User: The target is a GST N-terminal domain-containing protein from the Parcubacteria group: MDYKLILYVKTDCPYCEKVRARAGELNITLEERNIAQMEYLDELMERGGKRQVPFLLDEERGVSMYESDDIIQYLEGRTSK
The starting design is an antibody Fv: VH: QVQLVQSGAEVKKPGSSVKVSCKASGGSISPGALSWVRQAPGQGLEWMGWISLVLDKTNYAQKFQGRVIITADESSNTAYMELNSLKSEDTAVYYCAKAEILFFISSGRIRLTPFSIWGQGTMVTVSS VL: DIVLTQTPLSLPVSLGDQASISCRSSQSVLDSDGNIFFHWYLQKPGQSPKLLIYKVSKRASGVPDRFSGSGSGTDFTLKISRVEAEDLGVYFCSQAEPDGAVTFGAGTKLELK

This is the structural model for those sequences.
């Protein structure tokens, strides 16, 4: 069972799409939060400190990160055998 | 909400070691990072290091490198800080505290969020 | 290695006074995006530190609005608009570093005259 993974994104974001596509390949569900909504921009600034997307928040494990390649590596590590 | 409960006060001789425990209740010890911070009598706060079970990583302040060992045991929900080769200057209250982690895997850069959960502190007295 | 210098180290006040505490970082922590991990803690006598202000200016849960934080670059300030008895104690500034280390200032003791 997937637990909540949050991905902060914006419209027309190629790096966000790269993460989304890889998560789909891994059967990982991401809750996307578009920072066009001020509430989600505020959350991004609170948790990450930079206005930059994509940004992954894994609340259950207490870990967050920027950079699409880092996020992808993290997601791949969650599915390791 | 997670609470951190630490082991009791200790009196130690110079040259010996101390191992302080920090048990989580109401939640897991595993998320984020668990830090140890000490405070000598009448002095400020001094960060010693942290452990993250999620990242399988420890990080020690340069001052304590080689003398401090921070461990955690998920099955007992308890973290430990061992400080070796004790000196009178190591007399302090030792706190455990939890934070979340902002992590950059490719560069290895890590930032801790602020410490929102603290243990009650453990007094360690080093005297002859 | 970042050093945080707090001034004053002792701040005697009367209840109802305004109070201002400064913290200066030895290096600019402002990146190109203007984001920093700079915080304030309050430690009352016999207690563990508690988070008061995070990310320069955001109040932690339950912190009254008489507390405000500000600053940029290397200079940061904590203000209390009207000091109450429950505000007495030692205030520490703190900074999270990119290498995973955490630095604290030496503390400012807010105490009655």
How does it sit on the target?

Expert: All structures and outcomes here are computed predictions, so experiments might show something different. Binder residues are marked HC (heavy chain) or LC (light chain), target residues are unmarked, and numbering runs sequentially along each chain.

CDR-H3 lies along a target strand, with HC I101 and HC F103 pairing with the backbone at G62 and S64. Further along, HC I105 and HC S106 meet the helix carrying D70. The other HC loops gather around R61, while the LC touches M45, E46 and G49.

User: The first round combines HC P31D and LC D31S. The proline rests against R61, and the aspartate has no steady contact. What happens?

Expert: Predicted binding is weaker, so the starting design remains the incumbent. No reliable pose emerges. An aspartate near E60 might be repelled, but the edits cannot be separated.

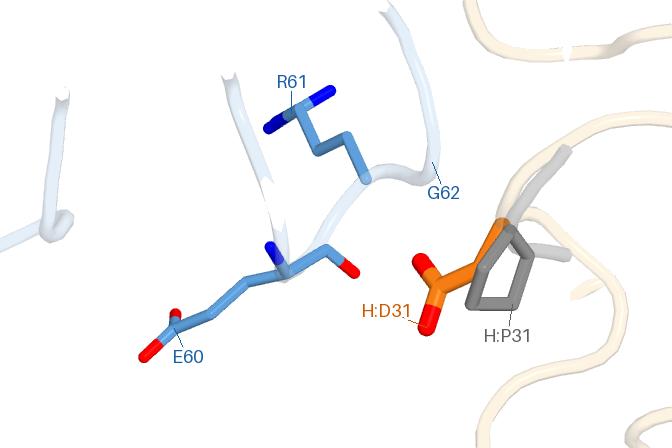
HC P31D near E60, R61 and G62, with the old side chain gray, the new one orange and target residues blue. Dashes in these pictures mark polar contacts in a single prediction; only those that persist from model to model count as bonds in the text.

User: What about HC I101S with LC N35V? The isoleucine's backbone pairs with G62 and S64, and the asparagine touches G49.

Expert: The predicted effect is neutral, and the incumbent stays. HC S101 hydrogen-bonds to the G62 backbone, and LC V35 still touches G49. The pose shifts and HC L102 takes over the strand pairing, which may compensate.

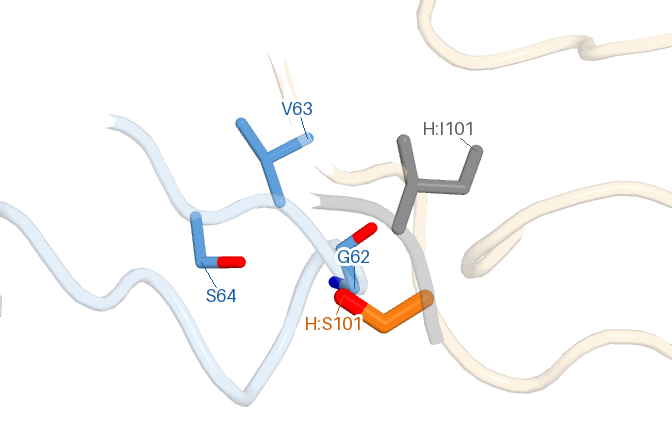
HC I101S beside G62, V63 and S64.

User: Next come HC S106N and LC F37W. The serine hydrogen-bonds to D70, while the phenylalanine only grazes G48.

Expert: Expected affinity is about the same, so neither is kept. HC N106 retains the bonds to D70, and LC W37 still only grazes G48. Both probably do much the same job as their predecessors.

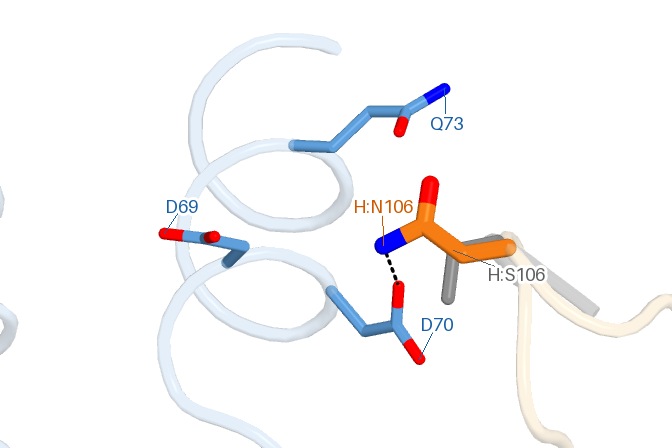
HC S106N near D69, D70 and Q73.

User: And HC V54A with LC N35L? The valine lies against R61 and V63, the asparagine against G49.

Expert: Predicted binding is much stronger, making this the incumbent. HC A54 keeps only R61, while LC L35 contacts both G49 and K50. Leucine may suit the hydrocarbon stretch of that lysine, though either edit could account for the gain.

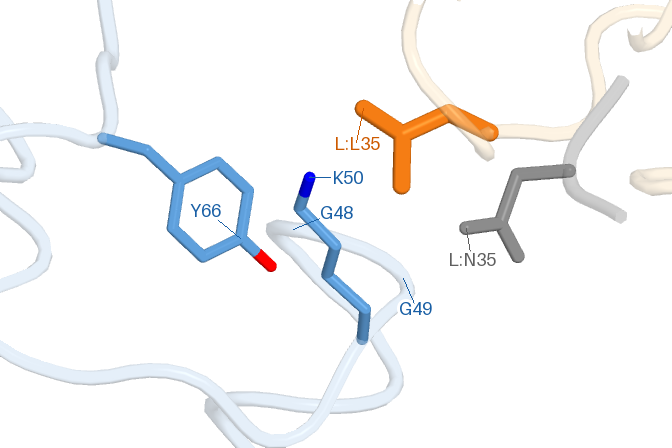
LC N35L near G49, K50 and Y66, with the old binder overlaid on the new pose.

User: This round has HC S106R alone, replacing the serine bonded to D70.

Expert: It is expected to enhance affinity and is carried forward. HC R106 keeps its backbone hydrogen bond to D70 and adds salt bridges with D69 and D70. Since uncharged asparagine brought no evident gain, a long, positive side chain is probably what suits this acidic patch.

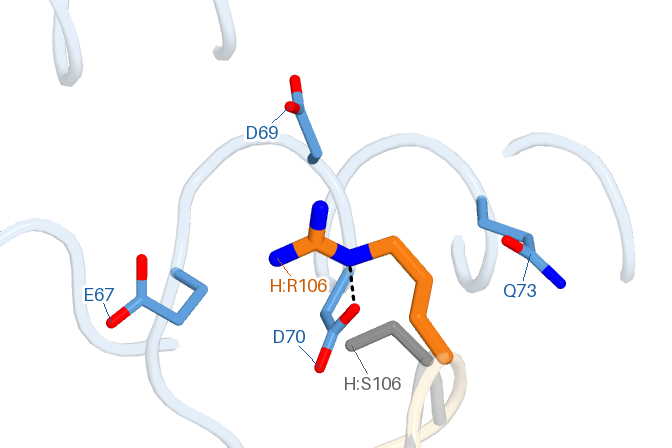
HC S106R beside E67, D69 and D70.

User: Now take HC I105T and HC R106H. The isoleucine contacts M65, D70, Q73 and Y74, and the arginine has those salt bridges.

Expert: The predicted effect is strongly negative, and both are dropped. HC T105 hydrogen-bonds to D70 but loses M65, Q73 and Y74. HC H106 touches E67 and D70 without salt bridges. Threonine is smaller and histidine mostly uncharged, so lost packing and lost attraction plausibly both contribute.

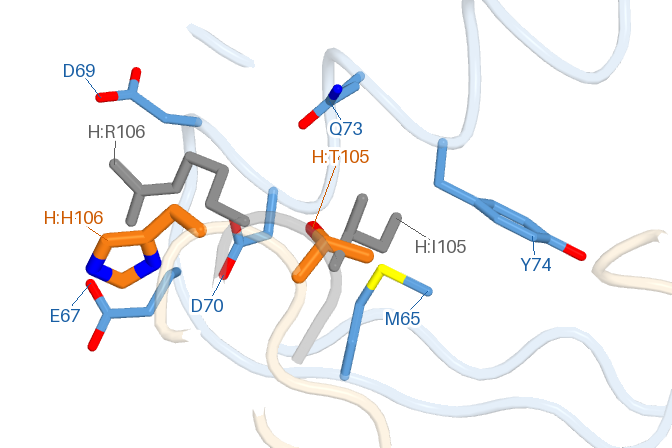
HC I105T and HC R106H among M65, E67, D69, D70, Q73 and Y74.

User: How about HC L102K with LC P98E? The leucine sits against F55, S64 and Y66, and the proline has no lasting contact.

Expert: This pair is expected to reduce affinity greatly, leaving the incumbent in place. There is no dependable pose to explain why. Lysine may fit that surface poorly, or losing proline may disturb CDR-L3.

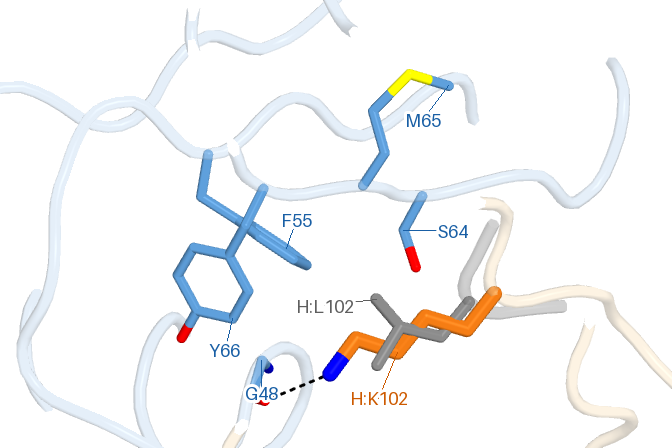
HC L102K near F55, S64 and Y66.

User: Next are HC E100L and HC F103L. The glutamate forms a salt bridge with R47 and touches G62. The phenylalanine touches V63 and pairs with the S64 backbone.

Expert: The predicted effect is positive, and both join the incumbent. HC L100 keeps G62 but gives up the salt bridge. HC L103 preserves the pairing and now reaches M65 and Y74 as well as V63. Leucine may fit this hydrophobic patch better than a rigid ring, although its share is not isolated.

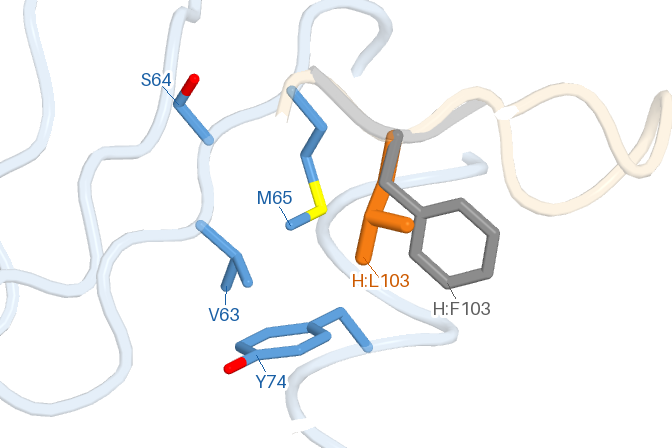
HC F103L with V63, S64, M65 and Y74.

User: What does HC I101N do? The isoleucine touches V63 and pairs with G62 and S64.

Expert: Predicted binding is essentially unchanged, so isoleucine stays. HC N101 touches G62 and hydrogen-bonds to S64, while the shifted pose lets HC L102 pair with G62. The loop again seems to accommodate a polar residue by moving.

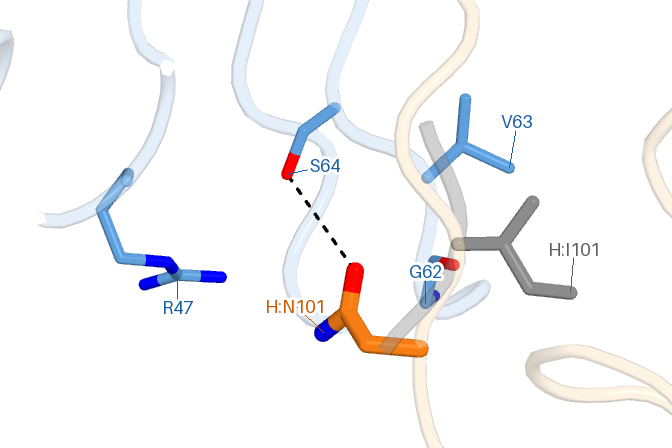
HC I101N near R47, G62, V63 and S64.

User: Consider HC L55T with LC K55A. The leucine brushes V63, and the lysine hydrogen-bonds to the backbone of M45 and E46.

Expert: They are expected to reduce affinity, and the incumbent holds. HC T55 still brushes V63, but LC A55 has no steady contact. The pose shifts and HC I101 loses its strand pairing, suggesting that the lysine helps position the binder.

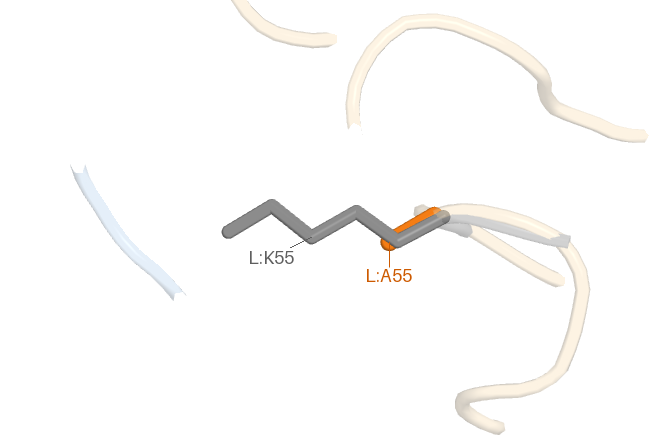
LC K55A, with the old binder overlaid on the new pose and no target residue close enough to draw.

User: And HC I101A with HC L103S? Both old residues pair with the strand and touch V63, and the leucine also reaches M65 and Y74.

Expert: Predicted binding is far weaker, so neither is retained. In a shifted pose, HC A101 merely rests on G62 and HC S103 hardly reaches S64. Shrinking both side chains probably removes hydrophobic support for the backbone pairing.

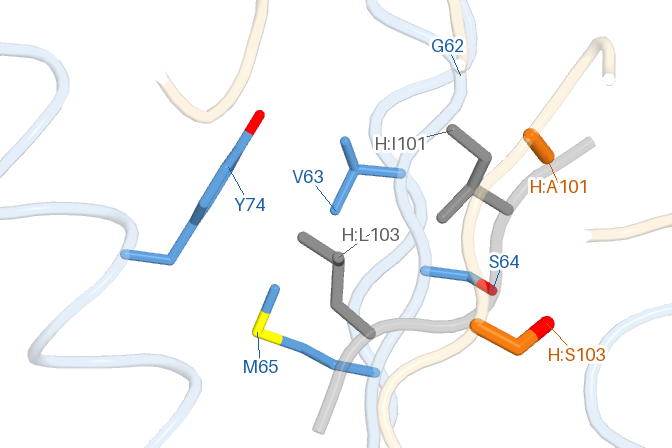
HC I101A and HC L103S near G62, V63, S64, M65 and Y74.

User: This round pairs HC L102P with LC L35F. The HC leucine contacts F55 and S64, and the LC leucine G49, K50 and Y66.

Expert: The predicted effect is negative and large, so the incumbent stands. HC P102 moves to L57, G62 and V63, LC F35 meets G48 and G49, and HC I101 loses its pairing. Proline restricts the backbone and lacks an amide hydrogen, so it may distort this strand, though the LC edit could also matter.

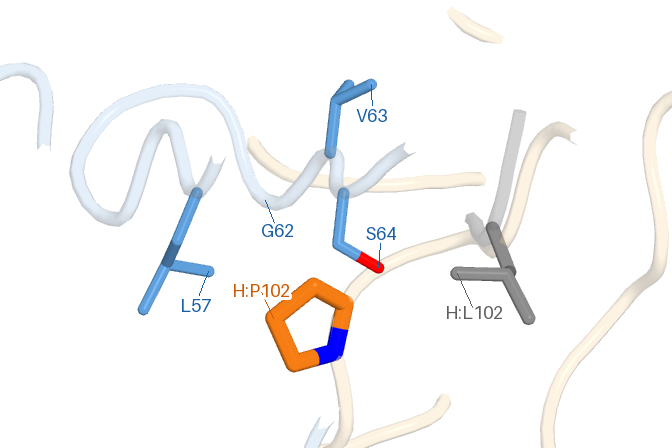
HC L102P near L57, G62 and V63, with the old binder overlaid on the new pose.

User: What of HC P31V with HC L102R? The proline now touches E60, and the leucine F55 and S64.

Expert: Predicted binding is stronger, and this becomes the incumbent. HC V31 only skims E59 through G62. HC R102 lies against G48 and F55 and hydrogen-bonds to S64 and the backbone of R47 and G48. Arginine's broad guanidinium group may bridge acceptors that lysine cannot, but each came with another edit, so the comparison is tentative.

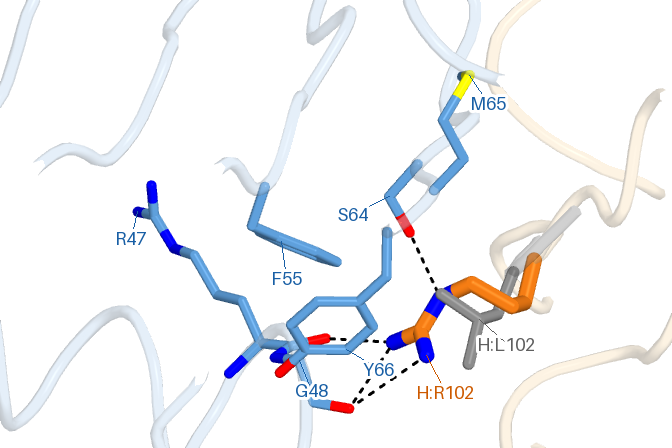
HC L102R among R47, G48, F55 and S64.

User: And HC F104Y, where the phenylalanine only grazes D70?

Expert: The predicted effect is neutral, and phenylalanine stays. HC Y104 also just grazes D70, so its hydroxyl apparently finds no useful partner.

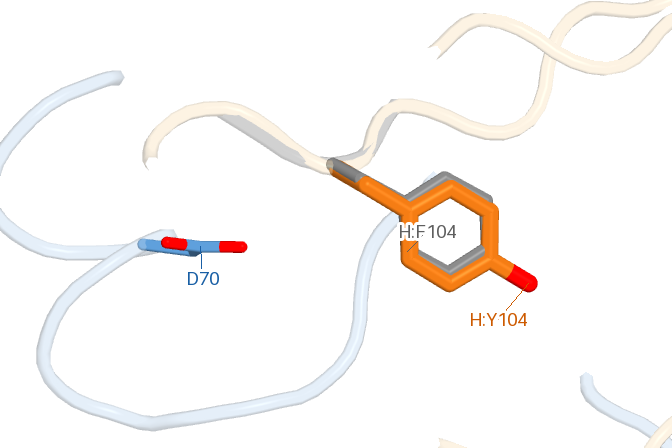
HC F104Y beside D70.

User: Next come HC G32L and HC I101M. The glycine's backbone bonds to that of R61, and the isoleucine pairs with the strand and touches V63.

Expert: Together they are expected to reduce affinity sharply, and both are discarded. No trustworthy pose is available to explain it. One possibility is that leucine crowds a close backbone approach that glycine allows.

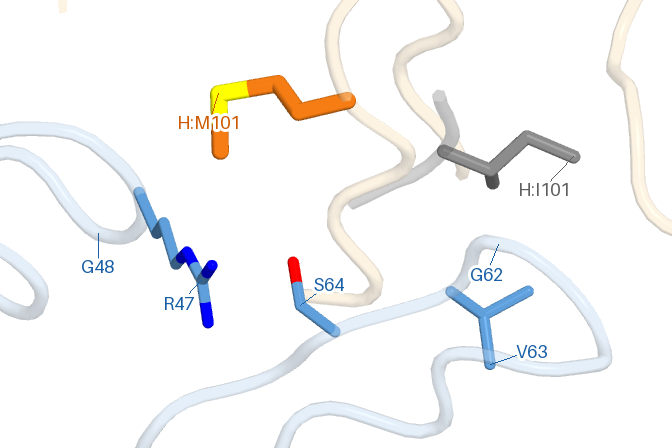
HC I101M near G62, V63 and S64, with the variant overlaid on the earlier design's pose.

User: How about HC G32S with HC L103R? The glycine bonds to R61, while the leucine pairs with S64 and covers V63, M65 and Y74.

Expert: Predicted binding is much weaker, and the incumbent remains. The pose is again too uncertain to assign contacts. Burying a charge on that hydrophobic patch could be costly, as could replacing glycine.

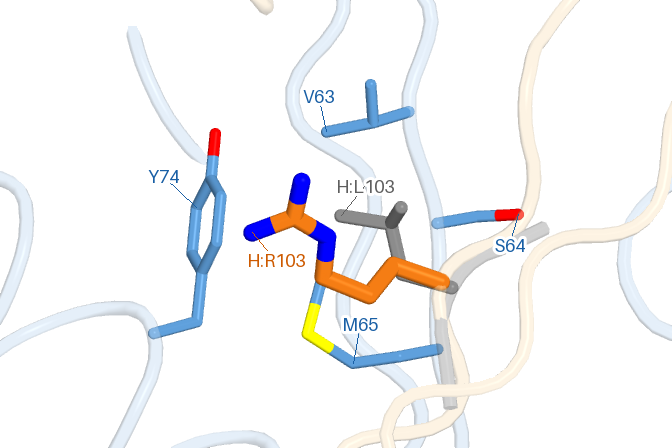
HC L103R near V63, M65 and Y74, with the variant overlaid on the earlier design's pose.

User: Now take HC I105L with LC L35F. The isoleucine contacts D70, Q73 and Y74, and the leucine touches K50.

Expert: The predicted effect is negative, so neither is adopted. HC L105 keeps the same partners, and LC F35 adds Y66 to K50. These contacts do not explain the loss, and touching more residues need not mean a better fit.

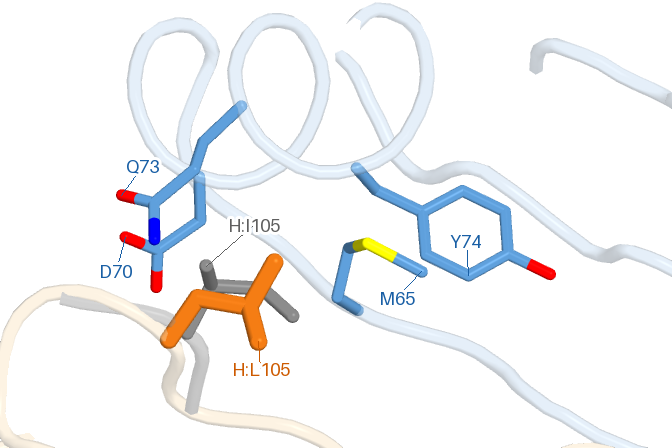
HC I105L with M65, D70, Q73 and Y74.

User: Which design is best overall?

Expert: The incumbent carries HC P31V, HC V54A, HC E100L, HC L102R, HC F103L, HC S106R and LC N35L. Its interface is confidently modelled, and predicted binding is much stronger than at the start.
Its sequence is: VH: QVQLVQSGAEVKKPGSSVKVSCKASGGSISVGALSWVRQAPGQGLEWMGWISLALDKTNYAQKFQGRVIITADESSNTAYMELNSLKSEDTAVYYCAKALIRLFIRSGRIRLTPFSIWGQGTMVTVSS VL: DIVLTQTPLSLPVSLGDQASISCRSSQSVLDSDGLIFFHWYLQKPGQSPKLLIYKVSKRASGVPDRFSGSGSGTDFTLKISRVEAEDLGVYFCSQAEPDGAVTFGAGTKLELK

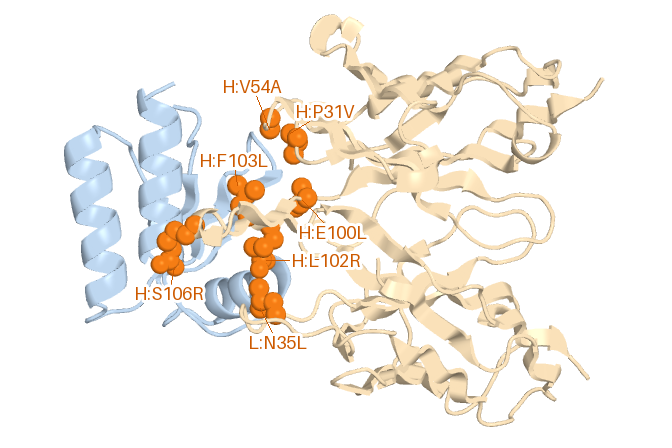
The whole final complex, with the target pale blue, the binder pale orange and side chains that differ from the start as orange spheres.

User: What does this target want from a binder?

Expert: The predictions favor a CDR-H3 that pairs with the backbone of G62 and S64, with side chains matched to the surrounding surface. Hydrophobic HC I101, HC L103 and HC I105 cover V63, M65 and Y74. HC R102 supplies hydrogen bonds toward R47, G48 and S64, while HC R106 meets the negative charges of D69 and D70, the only gain traced to a single edit.

Around that core, the predictions favor keeping HC G32 and a small HC A54 by R61, LC L35 against K50, and LC K55 as a donor to the target backbone. They disfavor proline at HC 102, small polar or charged residues at HC 103, threonine or leucine at HC 105, and phenylalanine at LC 35, though each of those warnings rests on paired edits.